Student: What is the target, and where does the binder sit on it?

Tutor: It is a bacterial protein with a ferritin-like domain. The site is a mostly helical surface that mixes hydrophobic and charged side chains and includes a loop near the N-terminus. The structures and all effects on binding here are computed estimates, not measurements.

Student: The target sequence is: MELETLRDLYIHELKDLLSAENQLIKALPKMRKAAKNRQLANAFNQHHKQTKQQAKRLEQILKRNDASTRAPKCEGMEGLIAEGDKMSKEDAQDDVRDAGLIASAQRVEHYEIAGYGCARTYAQLLGDKQGARTLDMTLREEAATDK

The starting design, a 67-residue minibinder that meets the target with two helices, is: DEEKREIIEALEETIEYMKDEERELAEEIEEVKDGSSSARKAAKSLESAFSKKRRITEKILEKIKRS

The first step combines the binder replacements A10I, E28A and K52Q. Do they compromise recognition of the target?

Tutor: Yes, predicted recognition is severely compromised, and no reliable bound arrangement emerges. In the start, binder A10 rests against target L125 and binder E28 forms a salt bridge with target R107, both from helix 1. Binder K52, on helix 2, only grazes target E75. Alanine cannot make that bridge, but the loss cannot be assigned to any one replacement.

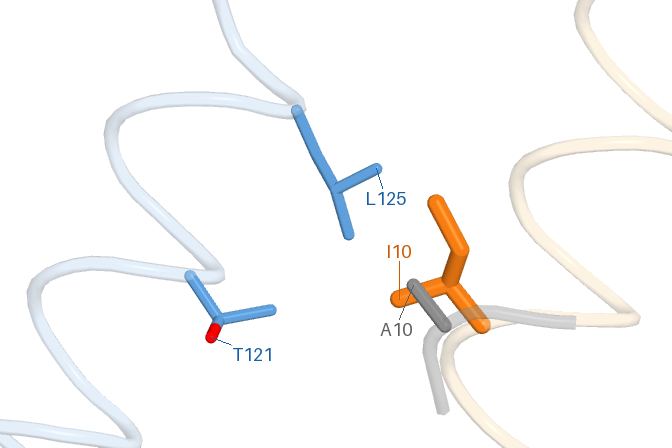
A10I beside target T121 and L125, with the old side chain in gray, the new one in orange and target residues in blue. Throughout, dashed lines are the polar contacts of just the one model drawn; only those that persist from model to model count as bonds in the text.

Student: Does a variant with A10M, E28L and A42R retain, exceed or fall short of the starting design's binding?

Tutor: It is predicted to fall far short, again without a dependable docking position. Leucine cannot pair with target R107, and both small alanines become bulky, including binder A42 on helix 2, which lay against target E83. Any of these might contribute.

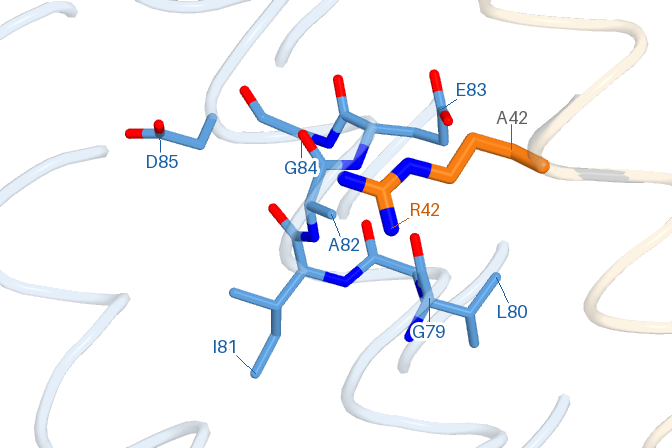
A42R near target L80, E83 and their neighbors, with the variant laid onto the earlier design's pose.

Student: What does A10M alone do to binding?

Tutor: It impairs predicted binding. Methionine keeps the contact with target L125 and adds target T121, but binder K63 loses its salt bridge with target E4. Perhaps a larger side chain here shifts how the binder sits.

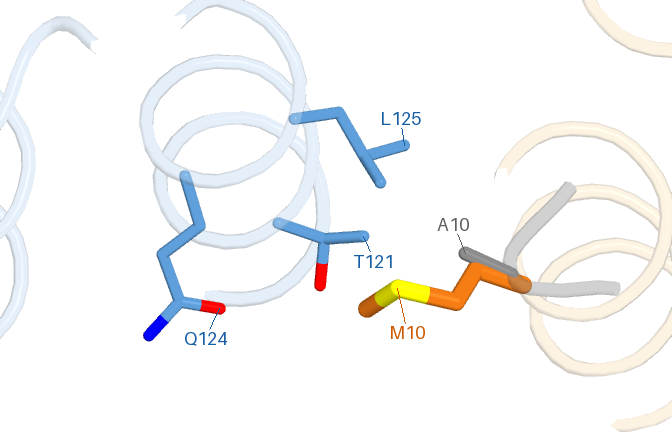
A10M with target T121, Q124 and L125.

Student: Do E6V, E28D and L46M compromise recognition?

Tutor: Yes, modelled recognition suffers. Binder position 6, on helix 1, just brushes target L125 either way. On helix 2, binder M46 keeps leucine's contacts with target L80, H110 and Y111 and adds R107. Binder D28 remains negative but loses the bridge to target R107, plausibly because it is shorter, although this variant does not isolate that effect.

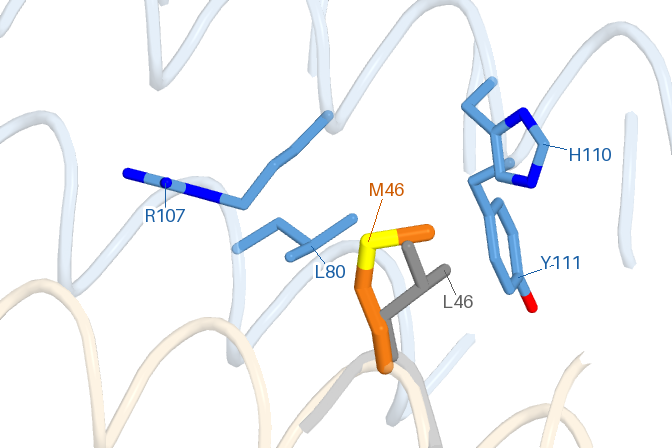
L46M among target L80, R107, H110 and Y111.

Student: How does the E13D variant compare with the parent sequence, which is still the start?

Tutor: It retains about the same predicted binding. Binder position 13, on helix 1, has no lasting contact with the target as either acid, so shortening it seems to cost nothing. The replacement is not kept.

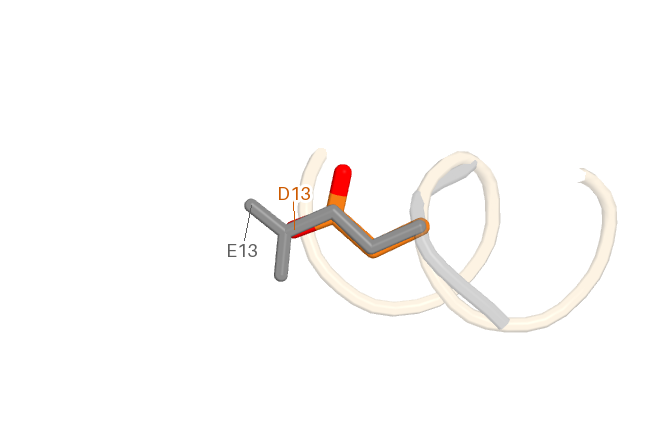
E13D on the binder, with no target residue close enough to draw.

Student: Explain what E28N does to binding.

Tutor: It weakens binding in the prediction. Binder E28 bridged to target R107, whereas asparagine, shorter and neutral, finds no stable partner. This isolates position 28 and suggests that its link to the arginine matters.

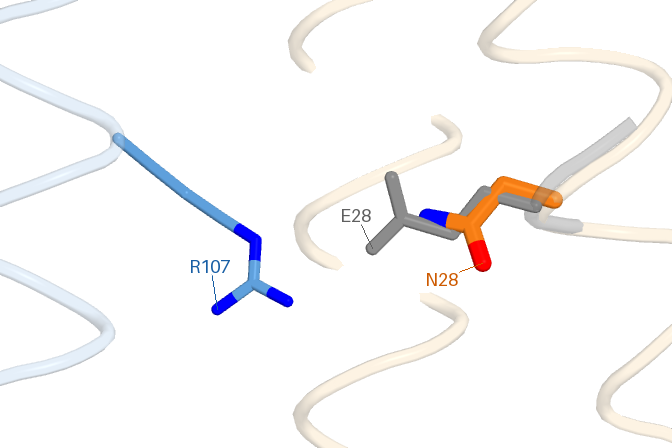
E28N and target R107.

Student: Does K41R compromise recognition?

Tutor: No, predicted recognition is essentially unaffected. Binder K41, on helix 2, lies against target E83 and near the like charge of target K86. Arginine adds a salt bridge to that glutamate, but the like charge remains, and binder S45 loses contact with target G79. These effects may cancel, and lysine stays.

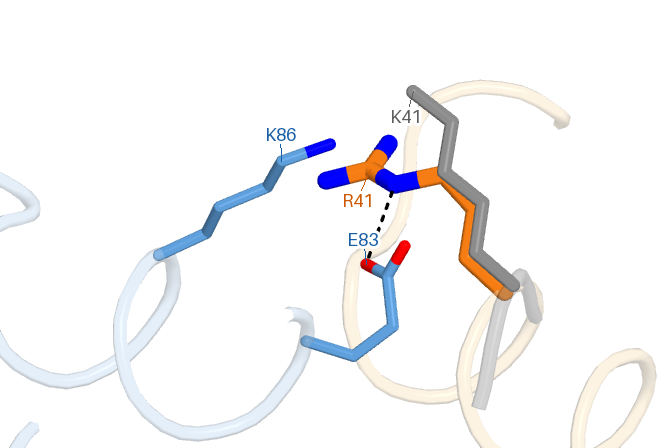
K41R beside target E83 and K86.

Student: Does the L46I, K52E and I60V variant match the parent sequence?

Tutor: It falls short in predicted binding. All lie on helix 2. Binder I46 keeps target L80 but loses H110 and Y111, and binder E52 gives up lysine's faint contact with target E75. Binder V60 keeps target L3 and E4 but trades L9 for T5. Elsewhere, binder I56 gains target L3 and binder F50 loses target H110. Poorer packing around the target's rings is a possible cause.

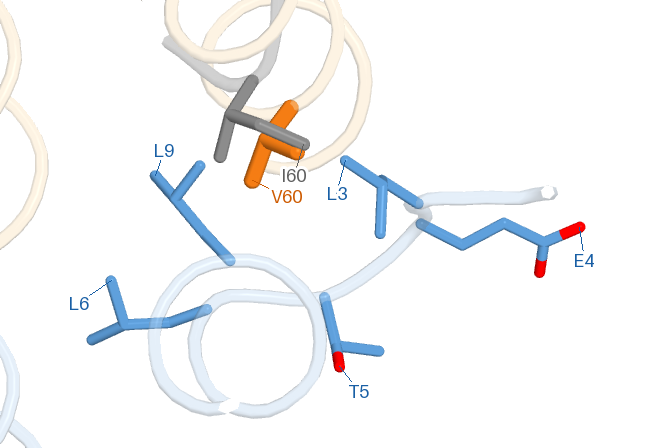
I60V with target L3, E4, T5, L6 and L9.

Student: What do S38H, A39N and T57V do to binding?

Tutor: They enhance predicted binding, and this variant becomes the parent sequence. The old helix 2 residues all made only marginal contact. Binder H38 now hydrogen-bonds to target E83 and E90 and lies against K86 and M87. Binder N39 hydrogen-bonds to target R107. Binder V57, with a methyl in place of threonine's hydroxyl, nestles against target L9. Each suits its surroundings, polar with polar and hydrophobic with hydrophobic, but the credit belongs to the set.

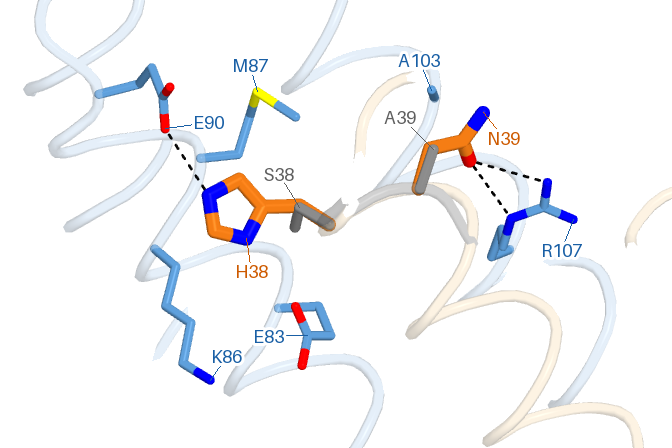
S38H and A39N with target E83, K86, M87, E90, A103 and R107.

Student: Do H38W, A42M and A43Q compromise recognition?

Tutor: Yes, computed recognition declines. Binder W38 contacts target M87 and G100 but gives up histidine's hydrogen bonds. Binder M42 adds target S104 to its contact with E83. Next door, binder Q43 hydrogen-bonds to target R107, which alanine hardly reached, and binder L46 also meets that arginine, while binder E28 loses its bridge to it. The new contacts apparently fail to repay the lost ones.

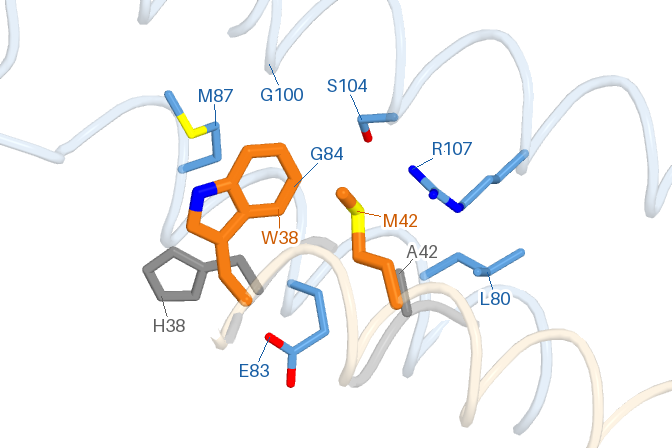
H38W and A42M near target E83, M87, G100, S104 and R107.

Student: Where does a variant with S45F, V57F and I60H stand against the parent sequence?

Tutor: Its predicted binding falls far short. On helix 2, binder F45 touches target G79, as serine did. Binder F57 leaves target L9 for C118 and Y122, and binder H60 keeps target L9 and gains L6 but loses L3, E4 and T5. Binder L46 also loses target H110, and binder K63 its hydrogen bond to the backbone of target L3. Together, the rings may be too bulky for the original fit.

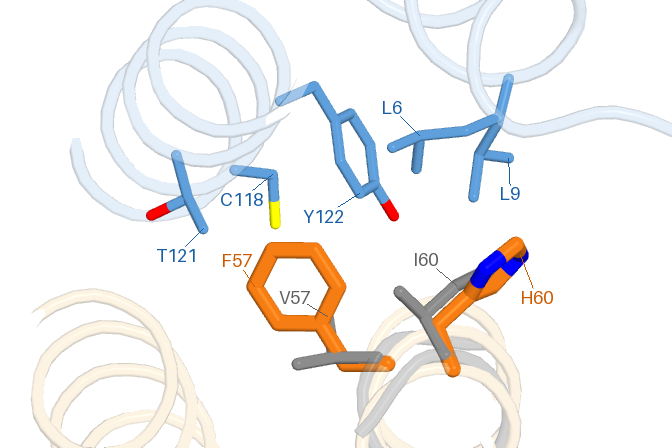
I60H and V57F with target L6, L9, C118, T121 and Y122, with the old binder laid onto the new pose.

Student: Explain the effect of E28Q.

Tutor: It leaves predicted binding about unchanged, and E28 stays. The salt bridge with target R107 becomes a hydrogen bond. Glutamine has glutamate's length, while the shorter aspartate and asparagine lost contact, so reach with a polar tip may matter more than charge. One caution is that this parent sequence also has binder N39 engaging the arginine.

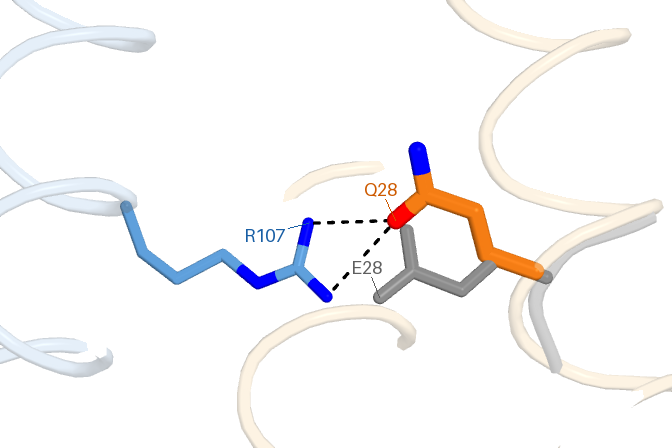
E28Q and target R107.

Student: Do E6D, I56L and I60Y compromise recognition?

Tutor: Yes, the modelled recognition is poorer. Binder position 6 still only skims target L125. On helix 2, binder L56 sits more closely against target L3, L9 and H12 than isoleucine did. Binder Y60 gains target L6, including a backbone hydrogen bond, but loses L3 and E4. Binder I7 also loses target L125, and binder V57 loses target L9. Tyrosine may displace its neighbors, though it is not tested alone.

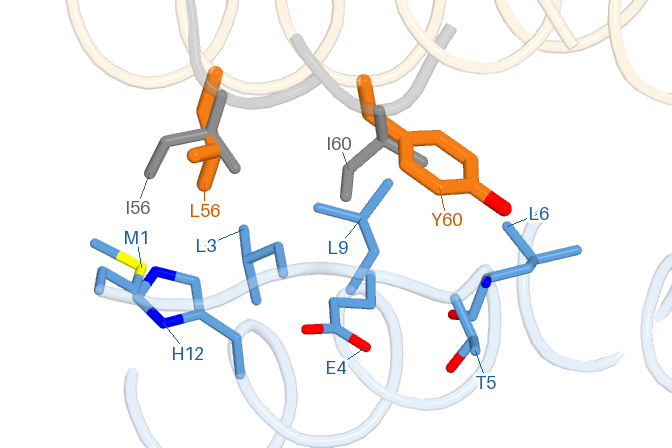
I60Y and I56L with target L3, E4, T5, L6, L9 and H12.

Student: Does the M18R variant retain the binding of the parent sequence?

Tutor: No, it is predicted to fall far short. Binder M18, on helix 1, lightly touches target A114 and C118. Arginine remains in loose contact with them and also approaches target E13 and G115, without forming a salt bridge. Binder E21 loses its hydrogen bond to target H110, and binder I7 loses target L125. A charge in this largely nonpolar spot probably disturbs how helix 1 sits.

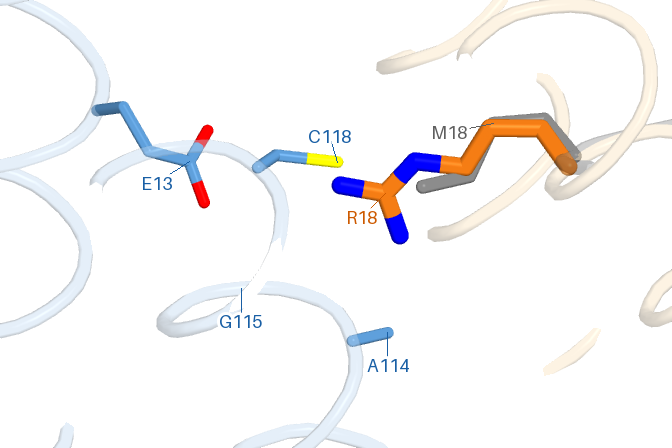
M18R with target E13, A114, G115 and C118.

Student: What does S45I do to binding?

Tutor: It enhances predicted binding and joins the parent sequence. Binder S45 touched target G79, and isoleucine covers both that glycine and target L80. Binder L46 gives up target L80, while binder A42 shifts from target E83 to R107. Glycine leaves room on a helix surface, which a medium hydrophobic side chain plausibly fills. Phenylalanine here did not pick up the leucine, though it came with other replacements.

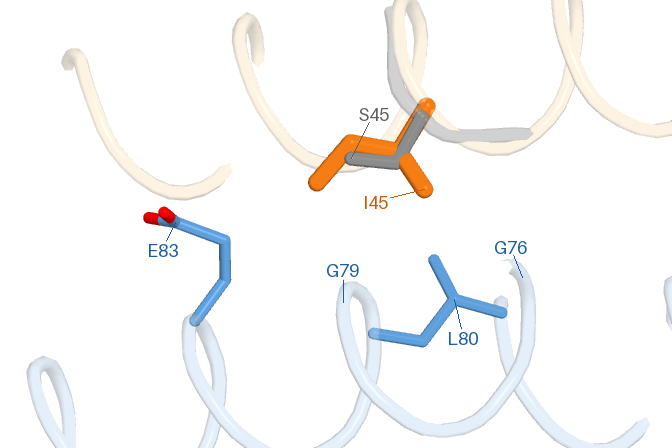
S45I with target G76, G79, L80 and E83.

Student: Does I7T compromise recognition?

Tutor: No, recognition is predicted to be much the same. Binder I7, on helix 1, leans on target L6, whereas threonine only grazes target L6 and L125. That packing seems dispensable, but with no gain, I7 stays.

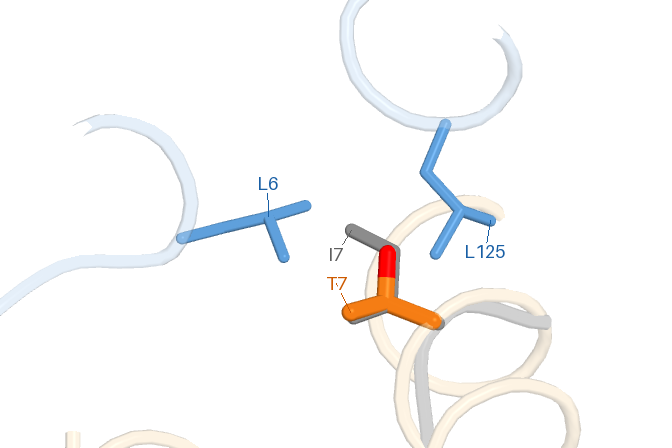
I7T with target L6 and L125.

Student: How does the E6R variant compare with the parent sequence?

Tutor: It retains similar predicted binding and is not kept. Both side chains at binder position 6 scarcely reach target L125, which may be why reversing the charge matters little.

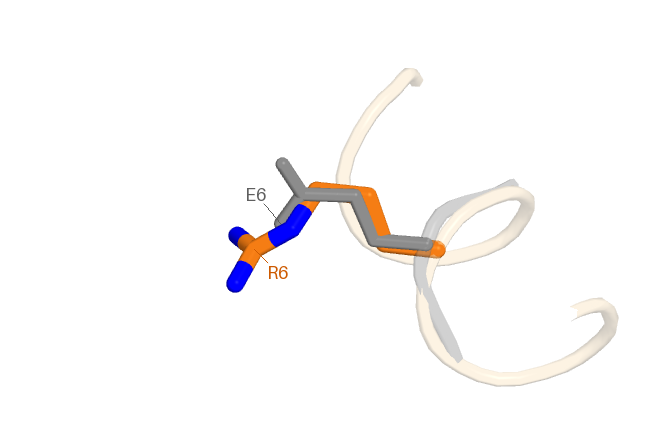
E6R on the binder, with no target residue close enough to draw.

Student: Explain what E3Q does to binding.

Tutor: It leaves predicted binding about where it was. Binder E3, early in helix 1, has no persistent target contact, and glutamine merely brushes target L125. The position looks peripheral, and E3 stays.

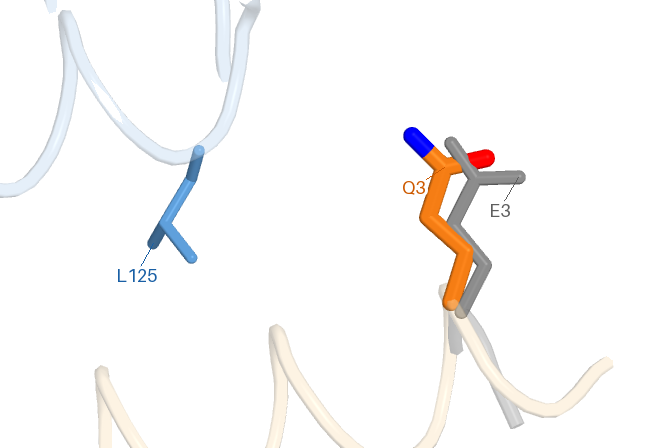
E3Q near target L125.

Student: Which design is best overall?

Tutor: The one carrying S38H, A39N, S45I and T57V. Its predicted binding is far better than the start's, and its interface is modelled with confidence.

Its sequence is: DEEKREIIEALEETIEYMKDEERELAEEIEEVKDGSSHNRKAAKILESAFSKKRRIVEKILEKIKRS

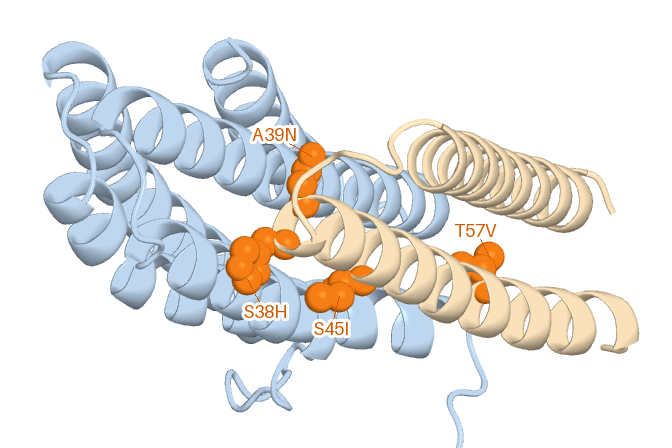
The whole final complex, with the target in pale blue, the binder in pale orange and side chains that differ from the start as orange spheres.

Student: So what does this target want from a binder?

Tutor: The predictions favor a hydrophobic center with polar partners around it. Binder L46, A49 and F50 cover target Y111 and nearby H110 and A114, while binder L11 and Y17 meet target Y122 and A114, respectively. Medium aliphatic side chains suit binder position 45, over target G79 and L80, and positions 57 and 60, around target L9.

On the polar side, they favor a long glutamate or glutamine at binder position 28 for target R107. Hydrogen-bonding H38 and N39 on the binder, gained together with V57, serve target E83, E90 and R107. The best design also keeps binder E21 on target H110, binder K53 on target E13 and D16, and binder K63 on target E2 and E4.

They disfavor enlarging binder A10, putting arginine at 18 and shortening 28. Large rings at binder positions 38, 45, 57 and 60 appear only in poorer combinations, so that warning is less certain. Binder positions 3, 6, 7, 13 and 41 tolerate the single replacements tried. Above all, the predictions favor added contacts that preserve the existing fit, since an extra contact alone is no guarantee of improvement.